# Shaping a minibinder for a winged helix-turn-helix regulator

An arginine on a helix, able to offer a positive charge, hydrogen bonds and a long flank for packing, marks this site on a winged helix-turn-helix transcriptional regulator from an Alphaproteobacteria bacterium. The binder is a helical minibinder of 69 residues.

Target sequence: MSVPAHKSDTKVYRLEDQIGYLLGRAQAVALGNLRRDMGDLDLTPPQLGAILKLMEVGQLSQNELGRQSGMKPATVHGVIQRLQKRGLVATAPSPDDQRRHLVSLTQSGRAMALTLADHSRRAAEKTLSPLNEAEQQELADYLRRIVPA

Starting binder: MDYFERKLKELSYLANNPEYRKKNRKYLYKEYEKLSDEIEEARKKGKLTRENYVKYEMMLEAIVEAISQ

Every structure and binding verdict here comes from computation, with no experimental measurement behind it. Each candidate makes one swap in the binder and is compared with the best design so far.

## Candidate 1

Binder R50, on helix 3, rests against the target's loop residues D40 and D42. Does swapping R to K at position 50 make a better binder than the starting design?

Prediction: Yes, it is modelled as the better binder, and the swap is kept. Lysine preserves a positive charge beside the same aspartates, so the contacts do not explain the gain.

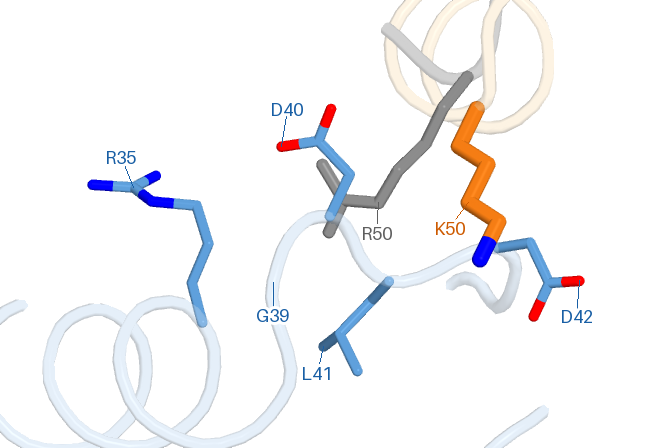
R to K at position 50, with the old side chain in gray, the new one in orange and target residues, including D40 and D42, in blue. Only one of the repeated predictions is pictured each time, with dashes for its possible hydrogen bonds; the text counts only contacts that most of the models share.

## Candidate 2

Binder E65, on helix 3, lies against target K72 and forms a salt bridge with it. Is E to D at position 65 a gain, a loss or neutral for binding?

Prediction: Neutral, so E65 stays. The shorter aspartate keeps the packing and the salt bridge, and binder K50 adds a hydrogen bond to the backbone of target D40. In this setting, either acid seems to serve.

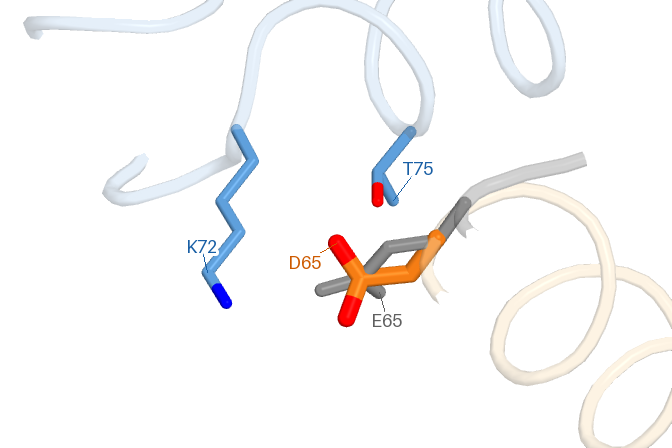
E to D at position 65, beside target K72 and T75.

## Candidate 3

Binder E61, on helix 3, hydrogen bonds to target T44 and nestles against T44, P46 and V79. Is E to Q at position 61 likely to reinforce the interaction?

Prediction: No, it likely undermines it, and E61 stays. The candidate has no reliable bound arrangement to inspect. Glutamine is nearly the same size as glutamate, which suggests that the carboxylate itself matters.

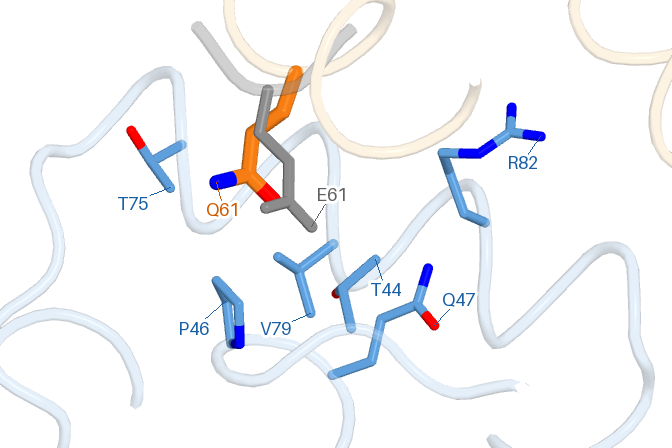
E to Q at position 61, with target T44, P46 and V79.

## Candidate 4

Binder E57, on helix 3, hydrogen bonds to target Q47 and lies along target R82, forming a salt bridge. What happens to binding with E to Q at position 57?

Prediction: It likely goes down, and the swap is dropped. The binder's placement becomes uncertain. One possibility is that an amide on a side chain this long fits poorly between target Q47 and R82.

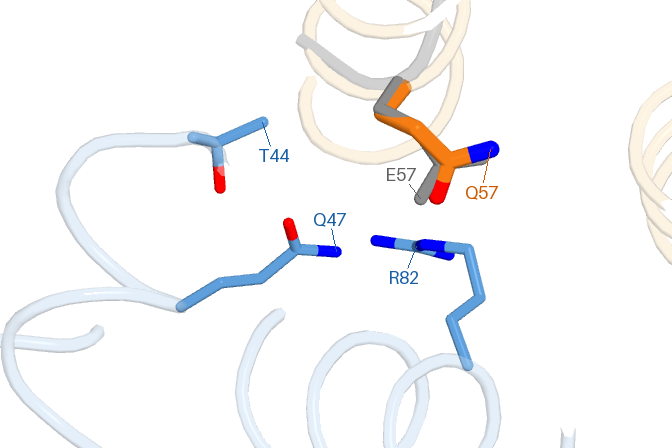
E to Q at position 57, near target T44, Q47 and R82.

## Candidate 5

Binder Q69, in the loop that ends the chain, makes no lasting contact with the target. Does Q to D at position 69 weaken or strengthen the association?

Prediction: It strengthens the computed association and is carried forward. The aspartate has no steady partner either, so direct contacts offer no explanation. Extra negative charge may help at a distance, since the site carries several basic residues.

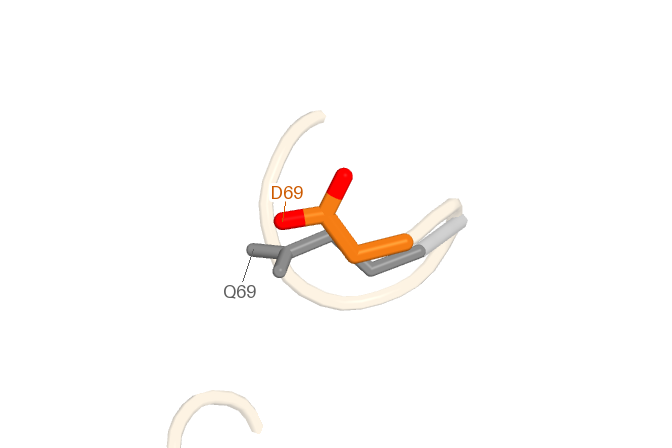
Q to D at position 69, with no target residue close enough to be drawn.

## Candidate 6

Binder E57 still has its hydrogen bond to target Q47 and its packing and salt bridge with target R82. Can E to N at position 57 be regarded as beneficial for engaging the target?

Prediction: Yes, it is expected to be beneficial, and N57 joins K50 and D69 in the binder. Asparagine gives up the salt bridge but hydrogen bonds to both target Q47 and R82, while binder E61 gains contact with target T75. Since glutamine fares worse, the shorter reach probably places the amide better.

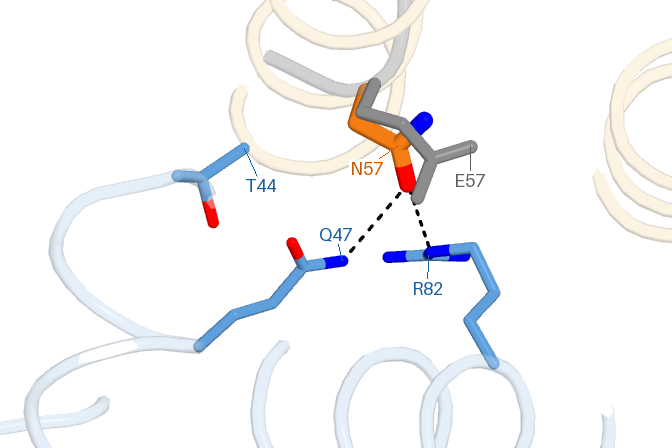
E to N at position 57, near target T44, Q47 and R82.

## Candidate 7

Binder L14 sits on helix 1, with no steady partner on the target. Does L to K at position 14 give a better binder than the best design so far?

Prediction: No, the two are modelled as on par, and L14 stays. Lysine finds no lasting contact either, so this position probably lies too far from the interface for the change to register.

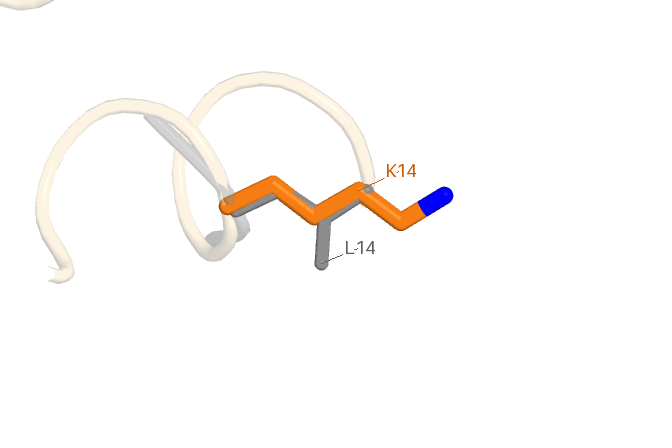
L to K at position 14, with no target residue near enough to show.

## Candidate 8

Binder E61 now touches target T44, P46, T75 and V79, with its hydrogen bond to T44 intact. Should E to S at position 61 be labelled a gain, a loss or neutral?

Prediction: A large loss, and the swap is discarded. No dependable bound structure emerges. Serine can form hydrogen bonds, but it is uncharged and probably too short to reach the glutamate's partners.

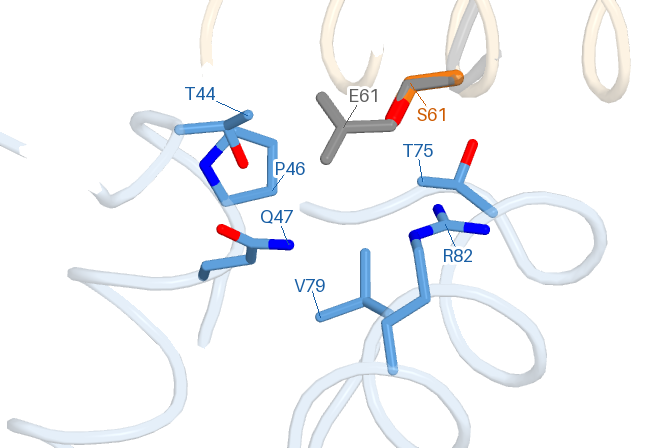
E to S at position 61, laid onto the earlier design's pose near target T44, P46, T75 and V79.

## Candidate 9

The glutamate at binder position 61 reaches the hydrogen bond with target T44 while touching P46, T75 and V79. Is the interaction likely to be reinforced by E to D at position 61?

Prediction: No, it is likely undermined, so E61 remains. Aspartate touches target T75 and forms a salt bridge with R82, but lets go of T44, P46 and V79. Binder Y53 and V54 lose their packing against target R86 and L43, respectively, and binder N57 loses its hydrogen bond to target Q47, though binder E65 picks up target T75. Charge without reach appears insufficient.

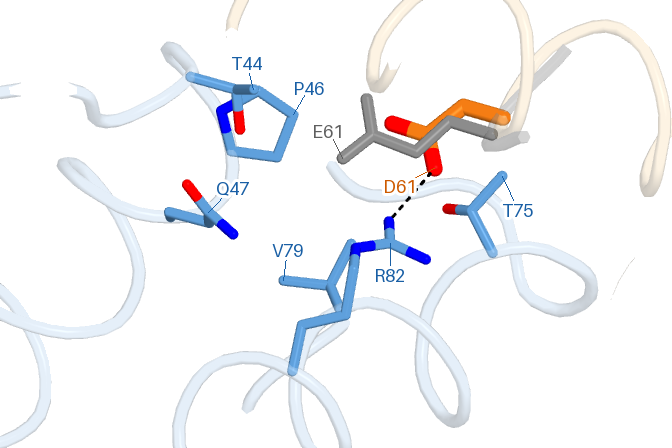
E to D at position 61, with target T44, P46, T75 and R82.

## Candidate 10

With N57 and D69 now in the binder, an earlier swap returns. What happens to binding with E to Q at position 61, where glutamate meets target T44, P46, T75 and V79?

Prediction: It likely goes down sharply, and E61 is retained. Again the binder cannot be placed with confidence. Taken with the aspartate result, this suggests that the position needs both length and charge.

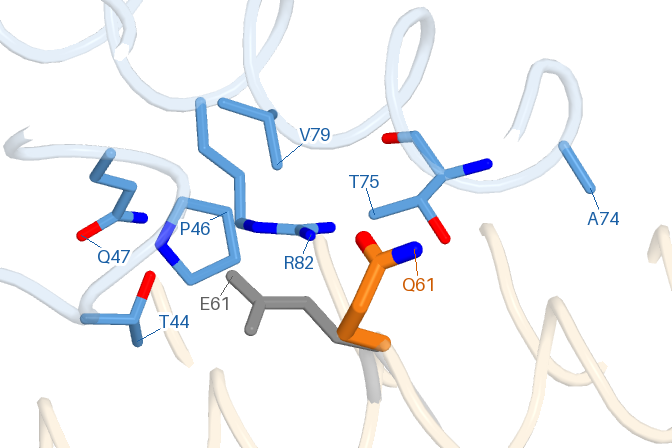
E to Q at position 61, overlaid on the earlier design's pose beside target T44, P46, T75 and V79.

## Candidate 11

Binder L60, on helix 3, leans against target R82. Does L to Y at position 60 weaken or strengthen the association?

Prediction: It greatly weakens the modelled association, so L60 stays. The new contacts cannot be read reliably. Leucine plausibly suits the arginine's hydrocarbon stem, whereas a bulky aromatic ring may crowd a residue that binder N57 also engages.

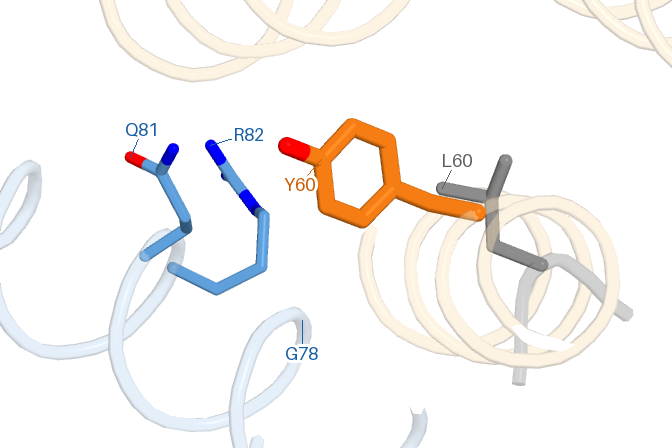
L to Y at position 60, near target G78, Q81 and R82.

## Candidate 12

Binder E61 lies within a helix, facing target T44, P46, T75 and V79. Can E to G at position 61 be considered beneficial for engagement?

Prediction: No, it is expected to be highly detrimental and is not kept. The complex has no trustworthy arrangement. Glycine removes the side chain that supplies the hydrogen bond and packing, and its flexibility may also loosen helix 3.

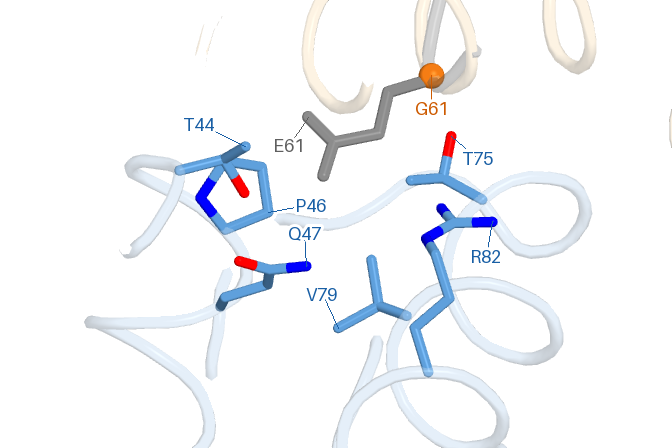
E to G at position 61, placed on the earlier design's pose with target T44, P46, T75 and V79.

## Candidate 13

Binder R43, on helix 2, rests against target R86, bringing like charges close together. Does R to F at position 43 improve on the best design so far?

Prediction: No, it is modelled as a far poorer binder, and R43 stays. No clear binding geometry is available to explain why. Arginines can stack despite their charge, and a polar side chain may suit this spot better than a hydrophobic ring.

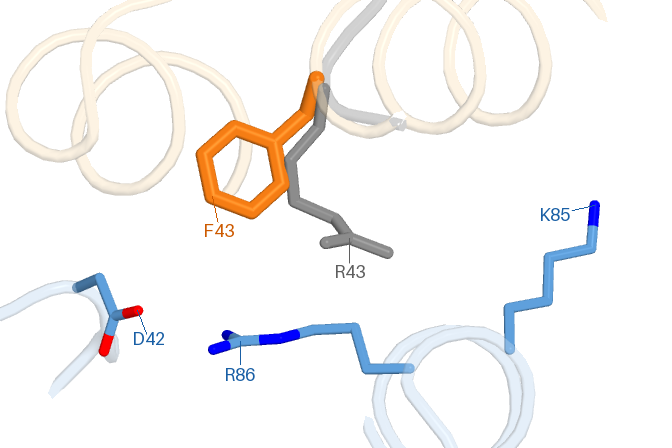
R to F at position 43, laid onto the earlier design's pose near target D42, K85 and R86.

## Candidate 14

Binder V54, on helix 3, sits against the target's loop at D42 and L43. Does V to I at position 54 count as a gain, a loss or neutral?

Prediction: A large loss, so V54 remains. Isoleucine still touches target D42 but no longer L43. A larger residue making less contact suggests a tight fit, where even one extra carbon disturbs the seating against the loop.

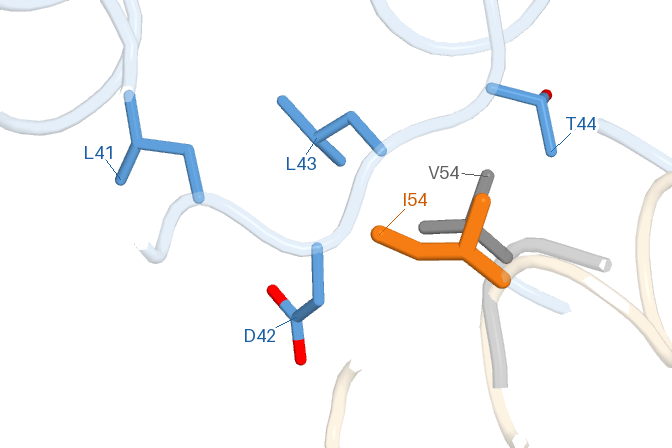
V to I at position 54, beside target L41, D42, L43 and T44.

## Candidate 15

Binder E65 continues to meet target K72 through packing and a salt bridge. Is E to Q at position 65 likely to reinforce the interaction?

Prediction: No, it likely undermines it, and the swap is set aside. Glutamine still lies against target K72 but cannot form the salt bridge, and binder E61 loses touch with target T75. The lysine appears to favor a negatively charged partner.

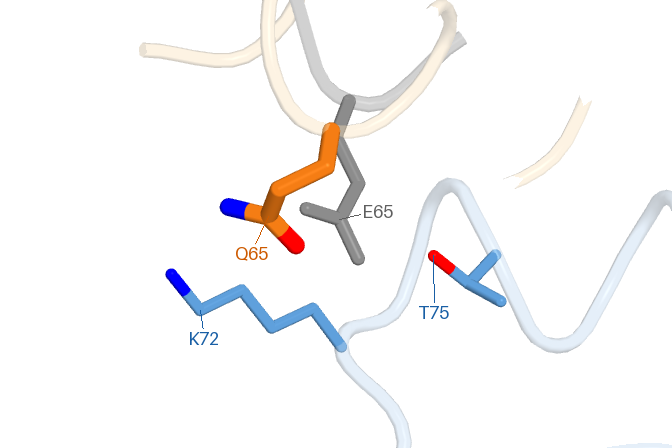
E to Q at position 65, with target K72 and T75.

## Candidate 16

Binder E65 pairs with target K72 as it does going into candidate 2, but the binder now carries N57 and D69. What happens to binding with E to D at position 65?

Prediction: It likely goes up substantially, and the swap is kept. Aspartate retains the packing and salt bridge with target K72 and adds a backbone hydrogen bond to it. Binder D69 now forms its own salt bridge with that lysine, and target T75 touches binder V64 in place of E61. The shorter acid may draw the binder's tail toward the lysine. That could explain why the same swap is neutral without D69, although a contribution from N57 cannot be separated out.

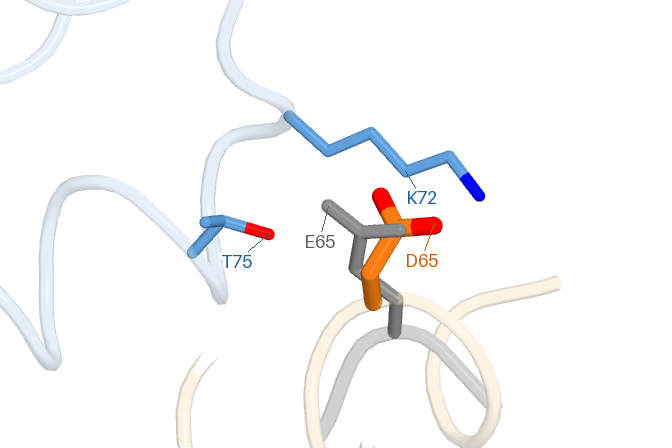
E to D at position 65, beside target K72 and T75.

## Which design comes out best?

Candidate 16 does, combining R to K at position 50, E to N at position 57, E to D at position 65 and Q to D at position 69. It is predicted to bind far better than the starting design, and its interface is modelled with confidence.

Final binder: MDYFERKLKELSYLANNPEYRKKNRKYLYKEYEKLSDEIEEARKKGKLTKENYVKYNMMLEAIVDAISD

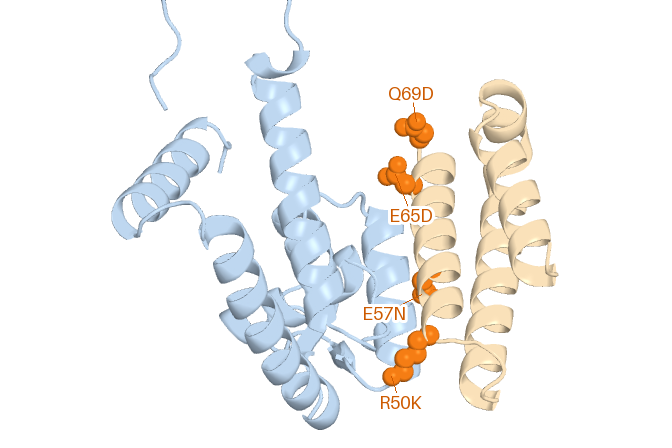
The whole final complex, with the target in pale blue, the binder in pale orange and the side chains that differ from the start as orange spheres.

## What does this target want from a binder?

The predictions favor an interface carried mainly by binder helix 3. Position 61 calls for glutamate, which hydrogen bonds to target T44 and fits against P46 and V79. Asparagine at 57 suits target Q47 and R82, aspartates at 65 and 69 share target K72, and lysine at 50 faces target D40 and D42. Modestly sized hydrophobic residues fill in, with valine at 54 against the target's loop and leucine at 60 against target R82.

Binder helix 2 adds support. Its Y32 and S36 hydrogen bond to target R82, and its D37 forms a salt bridge with target K85, though no swap tests these positions.

The predictions argue against shortening or neutralizing binder E61, removing the charge at 65, and placing glutamine at 57, isoleucine at 54 or tyrosine at 60. They also favor keeping arginine over phenylalanine at binder position 43, despite the like charge of target R86.